Interviewer: The target is ferrous iron transport protein A from Neobittarella massiliensis: MRAKELPARTLRDLRPGQSGRVGEVGGSGPLRTRLLELGLTPGVRVLVKKVAPFGDPIEISLRGYVLSLRKSQAQEITLAGR

The starting nanobody, numbered sequentially like the target, is: QVQLVESGGGLVQAGGSLRLSCAASGLTFRNYVTGWFRQAPGKEREFVAAIHRGGTLLYADSVKGRFTISRDNSKNTQYLQMNSLKPEDTAVYYCAARRRGYGVAPELFQYWGQGTQVTVSS

Predicted structure:
């Protein structure tokens, strides 16, 4: 029997119409830097607008603009509490 | 010396299409966040679309699905394909570039073209 921590929820786990705040931004150095430069920084509110078949790509809205992320990018971005 | 030169503006009927071009000299677009802004008479300059350094495309909500930004790095030129144009799209369109960072406020962009007029008649 495990004393199991559930995996941190990530931006990939949001469905269309759902929003969340960015917690931690993980990933490799270049990937992390790119995500932060897109404005995916701790505390920012992100709304998922559309999710393509098989979960890739994910269209999101933040900071007054929309962009698309791959599921591999979105899963590196944890959600913070409200 | 940096120059950004827009072309392709003009008069078009509602529902029509235009393609804007912006050629750059004195900087290499691949190394910048590059994009398009517009300003209608009596209104503030507003964000339209941008290409981030890693190739990620950013759009204002009002144009998403109708406009497509692209860039040809070999020609150091970016483009804005504008489809399903509406009278509300009438504005002077500006090519712009900024160094790294995030945000789409006009104050964050260091380099600007002179603008090209787009007029959409009903």
């Amino acid at each position: 029997m495990r004393a199991k921590e559930l995996p941190a929820r990530t931006l990939r786990d949001l469905r269309p119409g759902q929003s969340g705040r960015v917690g931690e931004v993980g990933g490799s150095g270049p990937l992390r830097t790119r995500l932060l430069e897109l404005g995916l920084t701790p505390g920012v509110r992100v709304l998922v607008k559309k999710v393509a078949p098989f979960g890739d790509p994910i269209e999101i809205s933040l900071r007054g603009y929309v962009l698309s992320l791959r599921k591999s990018q979105a899963q590196e971005i944890t959600l913070a509490g409200r | 010396q940096v120059q950004l030169v827009e072309s392709g503006g003009g008069l078009v009927q509602a529902g029509g299409s235009l393609r804007l071009s912006c050629a750059a000299s004195g900087l290499t677009f691949r190394n910048y966040v590059t994009g398009w802004f517009r300003q209608a008479p009596g209104k503030e300059r507003e964000f339209v679309a941008a290409i981030h350094r890693g190739g990620t495309l950013l759009y204002a909500d009002s144009v998403k699905g109708r406009f497509t930004i692209s860039r040809d790095n070999s020609k150091n030129t970016q483009y804005l394909q504008m489809n399903s144009l509406k009278p509300e799209d009438t504005a002077v369109y500006y090519c712009a570039a900024r160094r790294r960072g995030y945000g789409v406020a006009p104050e964050l962009f260091q380099y600007w073209g002179q603008g090209t007029q787009v007029t959409v008649s009903s």

Designer: Every structure and outcome here reflects a computed prediction, not a laboratory measurement.

Interviewer: How does G54L/Y102Q/G103N bind compared with the starting design, our first reference?

Designer: It is predicted to bind more weakly. In the reference, Tyr102 rests against the target's Gly39 and Arg63, while both glycines only graze the surface. The variant has no reliable pose, so its new contacts are unknown.

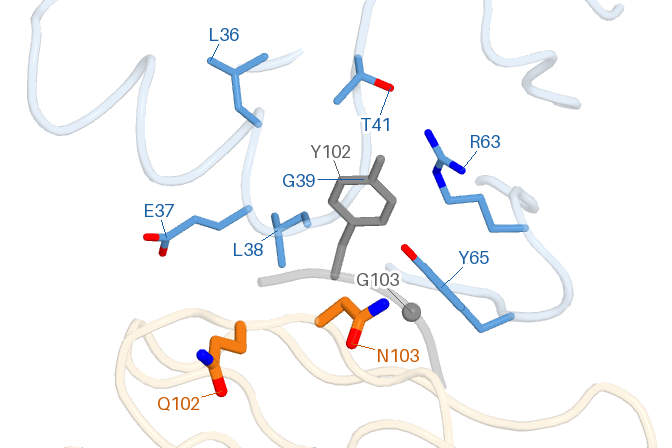
Y102Q/G103N overlaid on the earlier pose, with old side chains gray, new ones orange, and target residues including Gly39, Arg63 and Tyr65 blue. Throughout, dashed lines are the polar contacts of just the one model drawn; the discussion ignores those that don't recur across predictions.

Interviewer: Does H52W/T56M/Y59D damage the interface?

Designer: Yes, predicted binding suffers. His52 and Tyr59 originally hydrogen-bond to the target backbone at Glu37 and Val66, respectively, and Thr56 meets target Leu38. Bulkier residues at 52 and 56 may crowd this patch, but the variant's placement is uncertain.

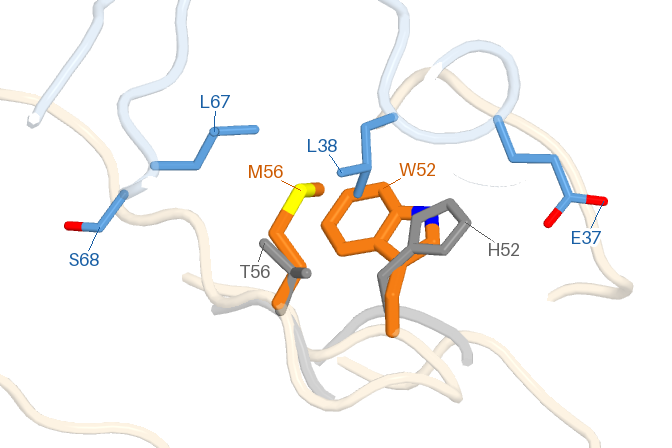
H52W/T56M overlaid on the earlier pose near target Glu37, Leu38 and Leu67.

Interviewer: G54E would impair recognition. True?

Designer: True, as modelled. Gly54 brushes target Arg34, so glutamate might seem complementary, yet no dependable pose emerges. The loop may need glycine's backbone freedom.

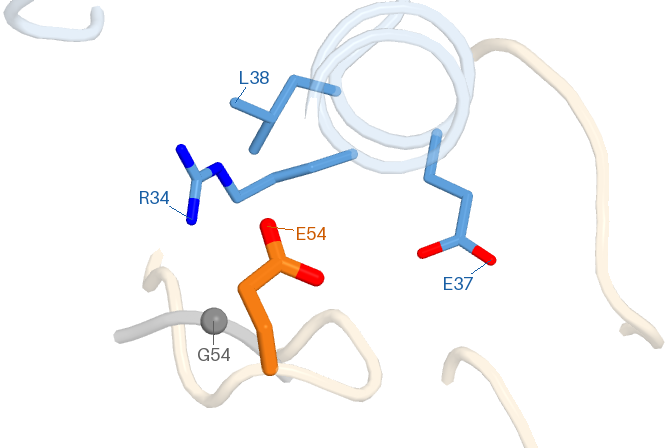
G54E beside target Arg34, Glu37 and Leu38.

Interviewer: Where does H52I/G54L/L57I land relative to the reference?

Designer: Below it in the predictions, without a trustworthy pose. Isoleucine cannot supply His52's side-chain hydrogen bond to target Glu37, and Gly54 is lost again, though no single change can be blamed.

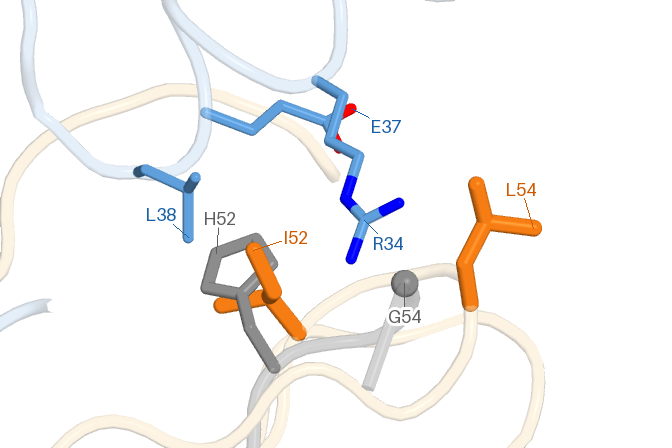
H52I/G54L near target Arg34, Glu37 and Leu38.

Interviewer: Describe how L58I/R100I/G101R binds.

Designer: More weakly than the reference, by prediction. Leu58 lies against target Tyr65 and Leu67, while Arg100 and Gly101 skim target Glu37. Isoleucine branches nearer the backbone and may fit that hydrophobic patch poorly, but the new contacts are unresolved.

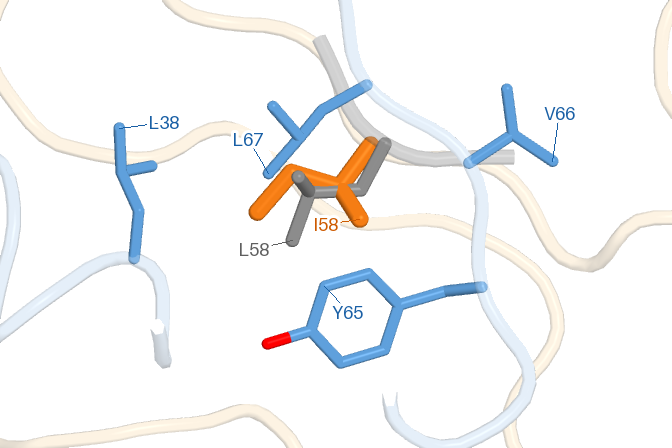
L58I beside target Leu38, Tyr65 and Leu67.

Interviewer: Can you tell me whether L58N harms the interface?

Designer: Yes, binding is expected to suffer, and no clear pose remains. A polar amide probably cannot replace leucine's nonpolar packing against target Tyr65 and Leu67.

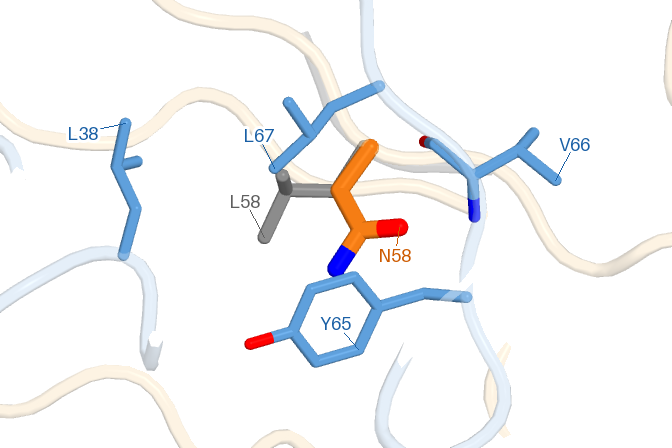
L58N overlaid on the earlier pose near target Leu38, Tyr65 and Leu67.

Interviewer: L57N would weaken recognition. True?

Designer: True, according to the prediction. Leu57 only grazes target Val66 and Leu67, so its contacts don't explain why asparagine leaves the pose uncertain.

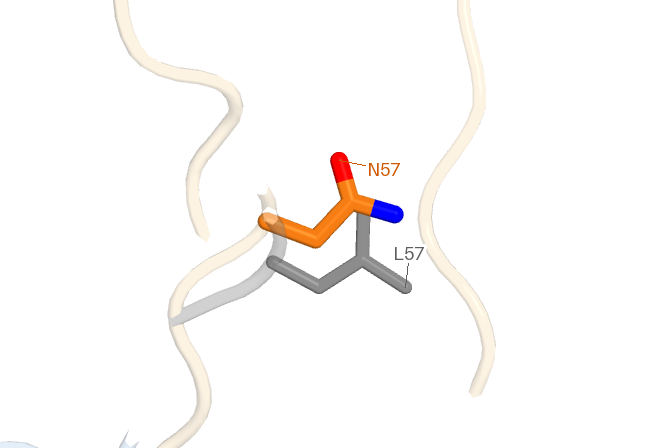
L57N, with no target residue close enough to draw.

Interviewer: Where does L58D/Y102V/G103P land?

Designer: Below the reference, with no reliable computed pose. Aspartate brings charge to the target's Tyr65 and Leu67 patch, valine removes the ring that meets target Gly39 and Arg63, and proline constrains the loop. Any could contribute.

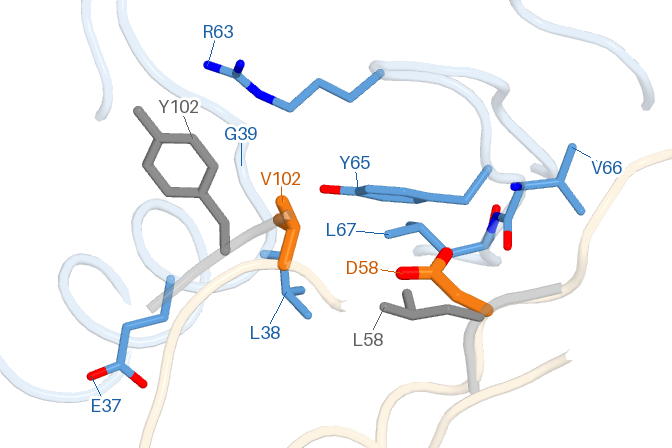
L58D/Y102V overlaid on the earlier pose near target Gly39, Arg63, Tyr65 and Leu67.

Interviewer: How does V33F/G103Y/V104L bind by comparison?

Designer: It is predicted to bind far more tightly and becomes the reference. Phe33 just reaches target Glu37, where valine had no steady contact. Positions 103 and 104 lose their touch on target Tyr65.

Elsewhere, the binder's His52 shifts its hydrogen bond from the backbone of target Glu37 to its side chain. Binder Asp61 trades a salt bridge with target Lys49 for a backbone hydrogen bond with target Gly64. The gain may therefore come from reseating the binder, and I can't credit one change.

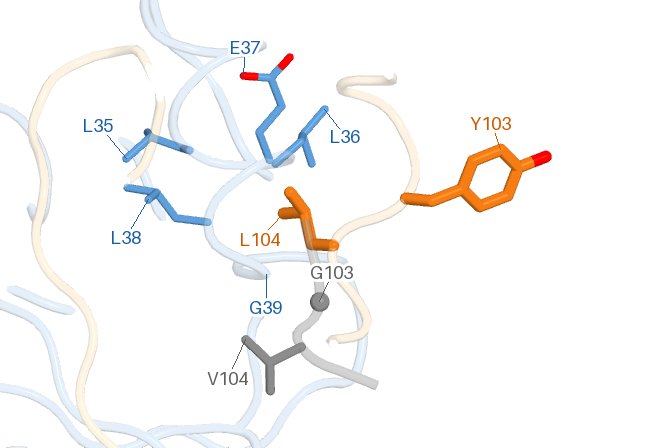
G103Y/V104L near target Leu36, Glu37 and Leu38, with the old binder overlaid on the new pose.

Interviewer: Does L104F damage the interface?

Designer: Yes, modelled binding suffers. Phenylalanine reaches target Tyr65, where leucine had no steady contact, and binder Phe33 settles against target Glu37. These added contacts don't explain the decline.

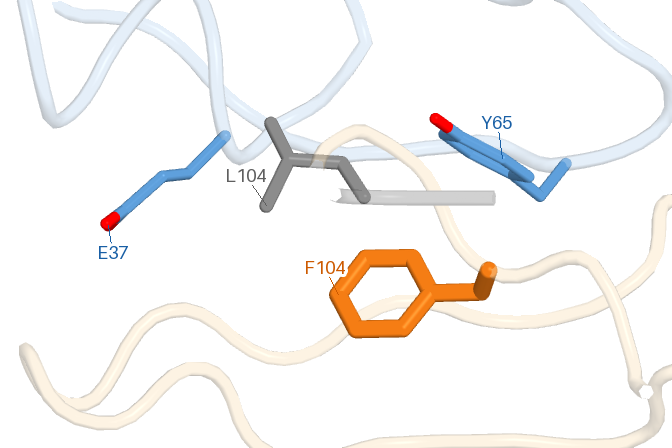
L104F near target Glu37 and Tyr65, with the old binder overlaid on the new pose.

Interviewer: G55A/T56S/G101A would impair recognition. True?

Designer: True, and the predicted loss is large. Ser56 still meets target Leu38 but lacks threonine's hydrogen bond to target Arg34, which position 55 also stops brushing. Binder Asp61 switches from target Gly64 back to Lys49. Replacing two glycines may also restrict the loops.

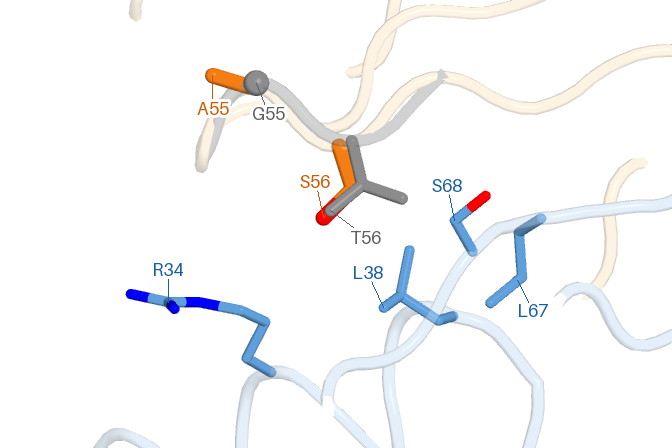
G55A/T56S near target Arg34, Leu38 and Leu67.

Interviewer: Where does R53P/L104V/A105G land?

Designer: On par in the predictions, so the reference stays. Proline gives up Arg53's salt bridge to target Glu37, and positions 104 and 105 still lack steady contacts. Binder Arg100 now leans on that glutamate, perhaps compensating.

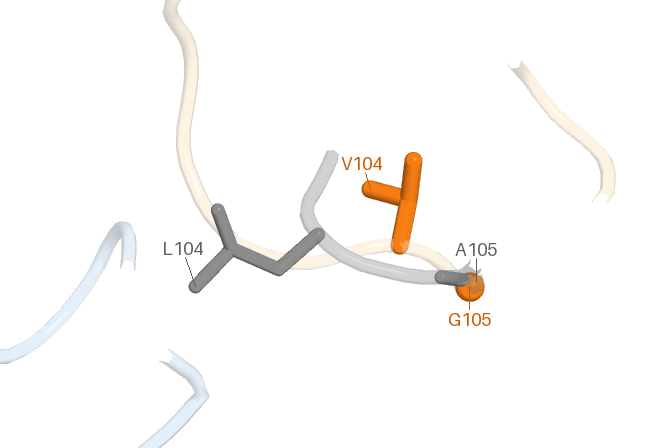
L104V/A105G, with the old binder overlaid on the new pose.

Interviewer: Describe how F33H/L57F/G101H binds.

Designer: Predicted binding is weaker than the reference's. His33 meets target Glu37 more fully than phenylalanine does, while the new rings at 57 and 101 still only skim the target. The contacts offer no clear cause.

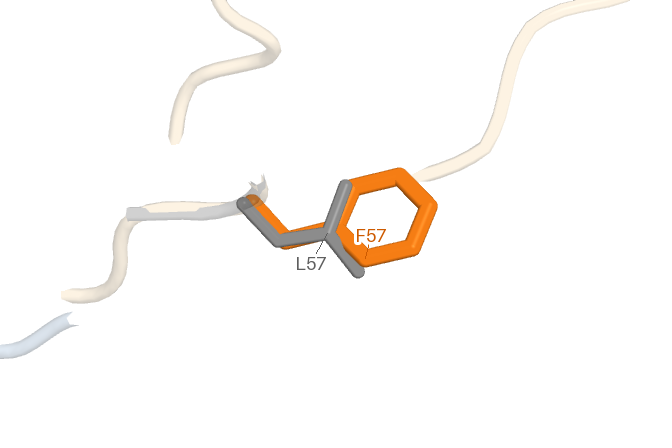
L57F, with no target residue close enough to draw.

Interviewer: Does G101K hurt the interface?

Designer: Yes, computed binding suffers greatly. Glycine and lysine both just brush target Glu37, with no salt bridge gained. I suspect the loop needs glycine's small size or flexibility here.

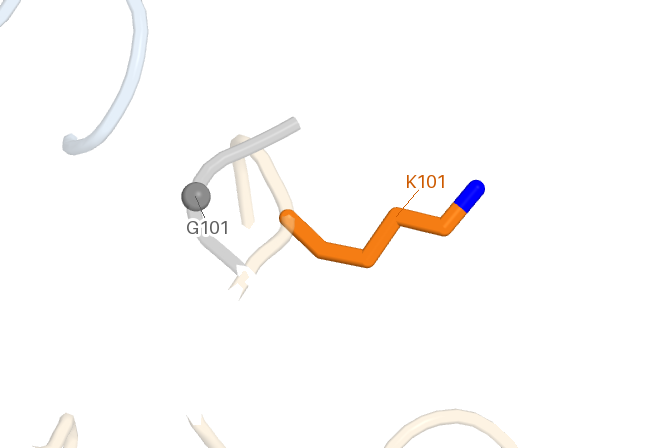
G101K, with the old binder overlaid on the new pose.

Interviewer: G54W/Y59L/G101K would impair recognition. True?

Designer: True, severely so in the prediction. Trp54 lies against target Arg34, replacing glycine's backbone hydrogen bond to it. Leu59 keeps the backbone bond to target Val66, which needs no tyrosine ring. G101K is very costly alone, so the other changes are hard to judge.

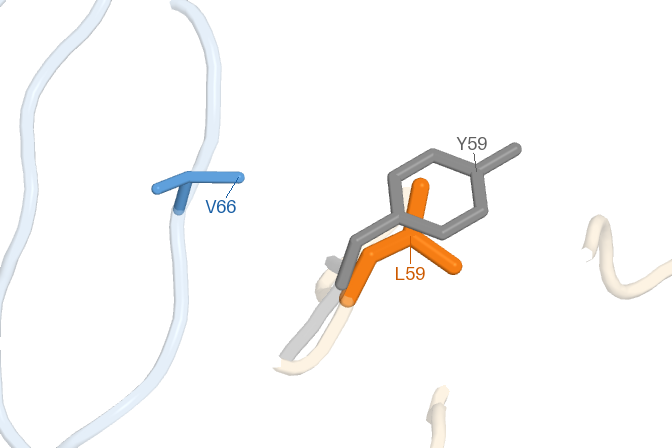
Y59L beside target Val66.

Interviewer: Where does Y103G land?

Designer: Above the reference, as modelled, and it is carried forward. Tyr103 has no steady contact, whereas the restored glycine forms a backbone-to-backbone hydrogen bond with target Glu37. Binder Arg98 also bonds to that residue's backbone, and binder Tyr102 gains contact with target Thr41. Removing the ring probably lets the loop approach more closely.

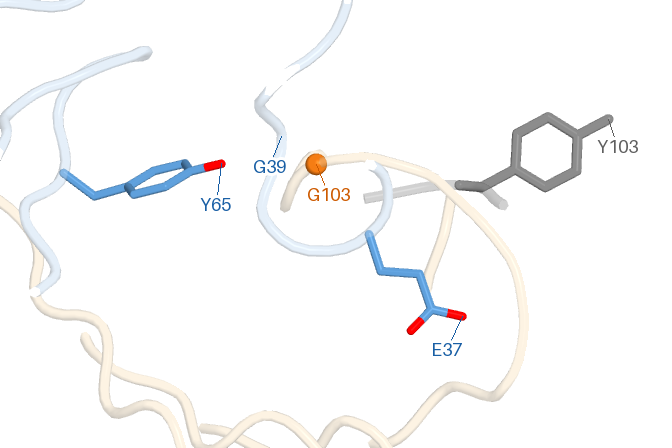
Y103G near target Glu37, Gly39 and Tyr65, with the old binder overlaid on the new pose.

Interviewer: How does L57S bind compared with that reference?

Designer: It is expected to bind far more weakly. Serine grazes target Val66 and Leu67 just as leucine does, but binder Phe47 loses target Tyr65, and binder Asp61 loses its packing and hydrogen bond with target Gly64. Leucine may support this binding face indirectly.

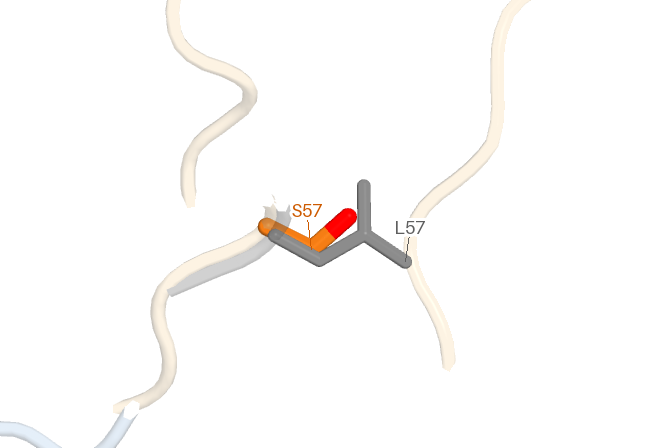
L57S, with no target residue close enough to draw.

Interviewer: Which design is best overall?

Designer: The one carrying V33F/V104L, with a confidently modelled interface and far better predicted binding than the start: QVQLVESGGGLVQAGGSLRLSCAASGLTFRNYFTGWFRQAPGKEREFVAAIHRGGTLLYADSVKGRFTISRDNSKNTQYLQMNSLKPEDTAVYYCAARRRGYGLAPELFQYWGQGTQVTVSS

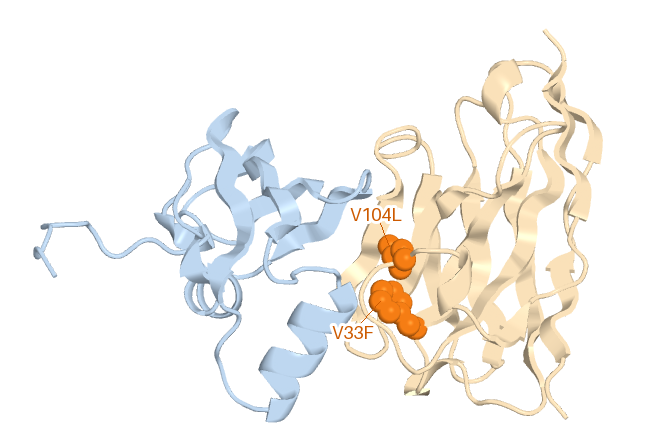
The final complex, with the target pale blue, the binder pale orange and the V33F/V104L side chains as orange spheres.

Interviewer: What does this target want from a binder?

Designer: The predictions favor polar partners around the target's helical Glu37: His52, Arg98, the Gly103 backbone and Arg53, although that last salt bridge may be dispensable. The target's Leu38, Tyr65 and Leu67 suit nonpolar packing, centered on the binder's Leu58 and supported by Thr56, Phe47 and Leu104, which reaches Tyr65 in the final design. The binder's Tyr102 ring covers target Leu36, Glu37 and Thr41. Binder Tyr59 and Asp61 pair through their backbones with target Val66 and Gly64, and binder Lys64 forms a salt bridge with target Glu59.

The predictions also favor keeping the binder's Phe33 and Leu104 together, along with its glycines at 54, 101 and 103. They disfavor polar replacements at 57 or 58, lysine at 101, and phenylalanine at 104, despite the contacts that ring adds.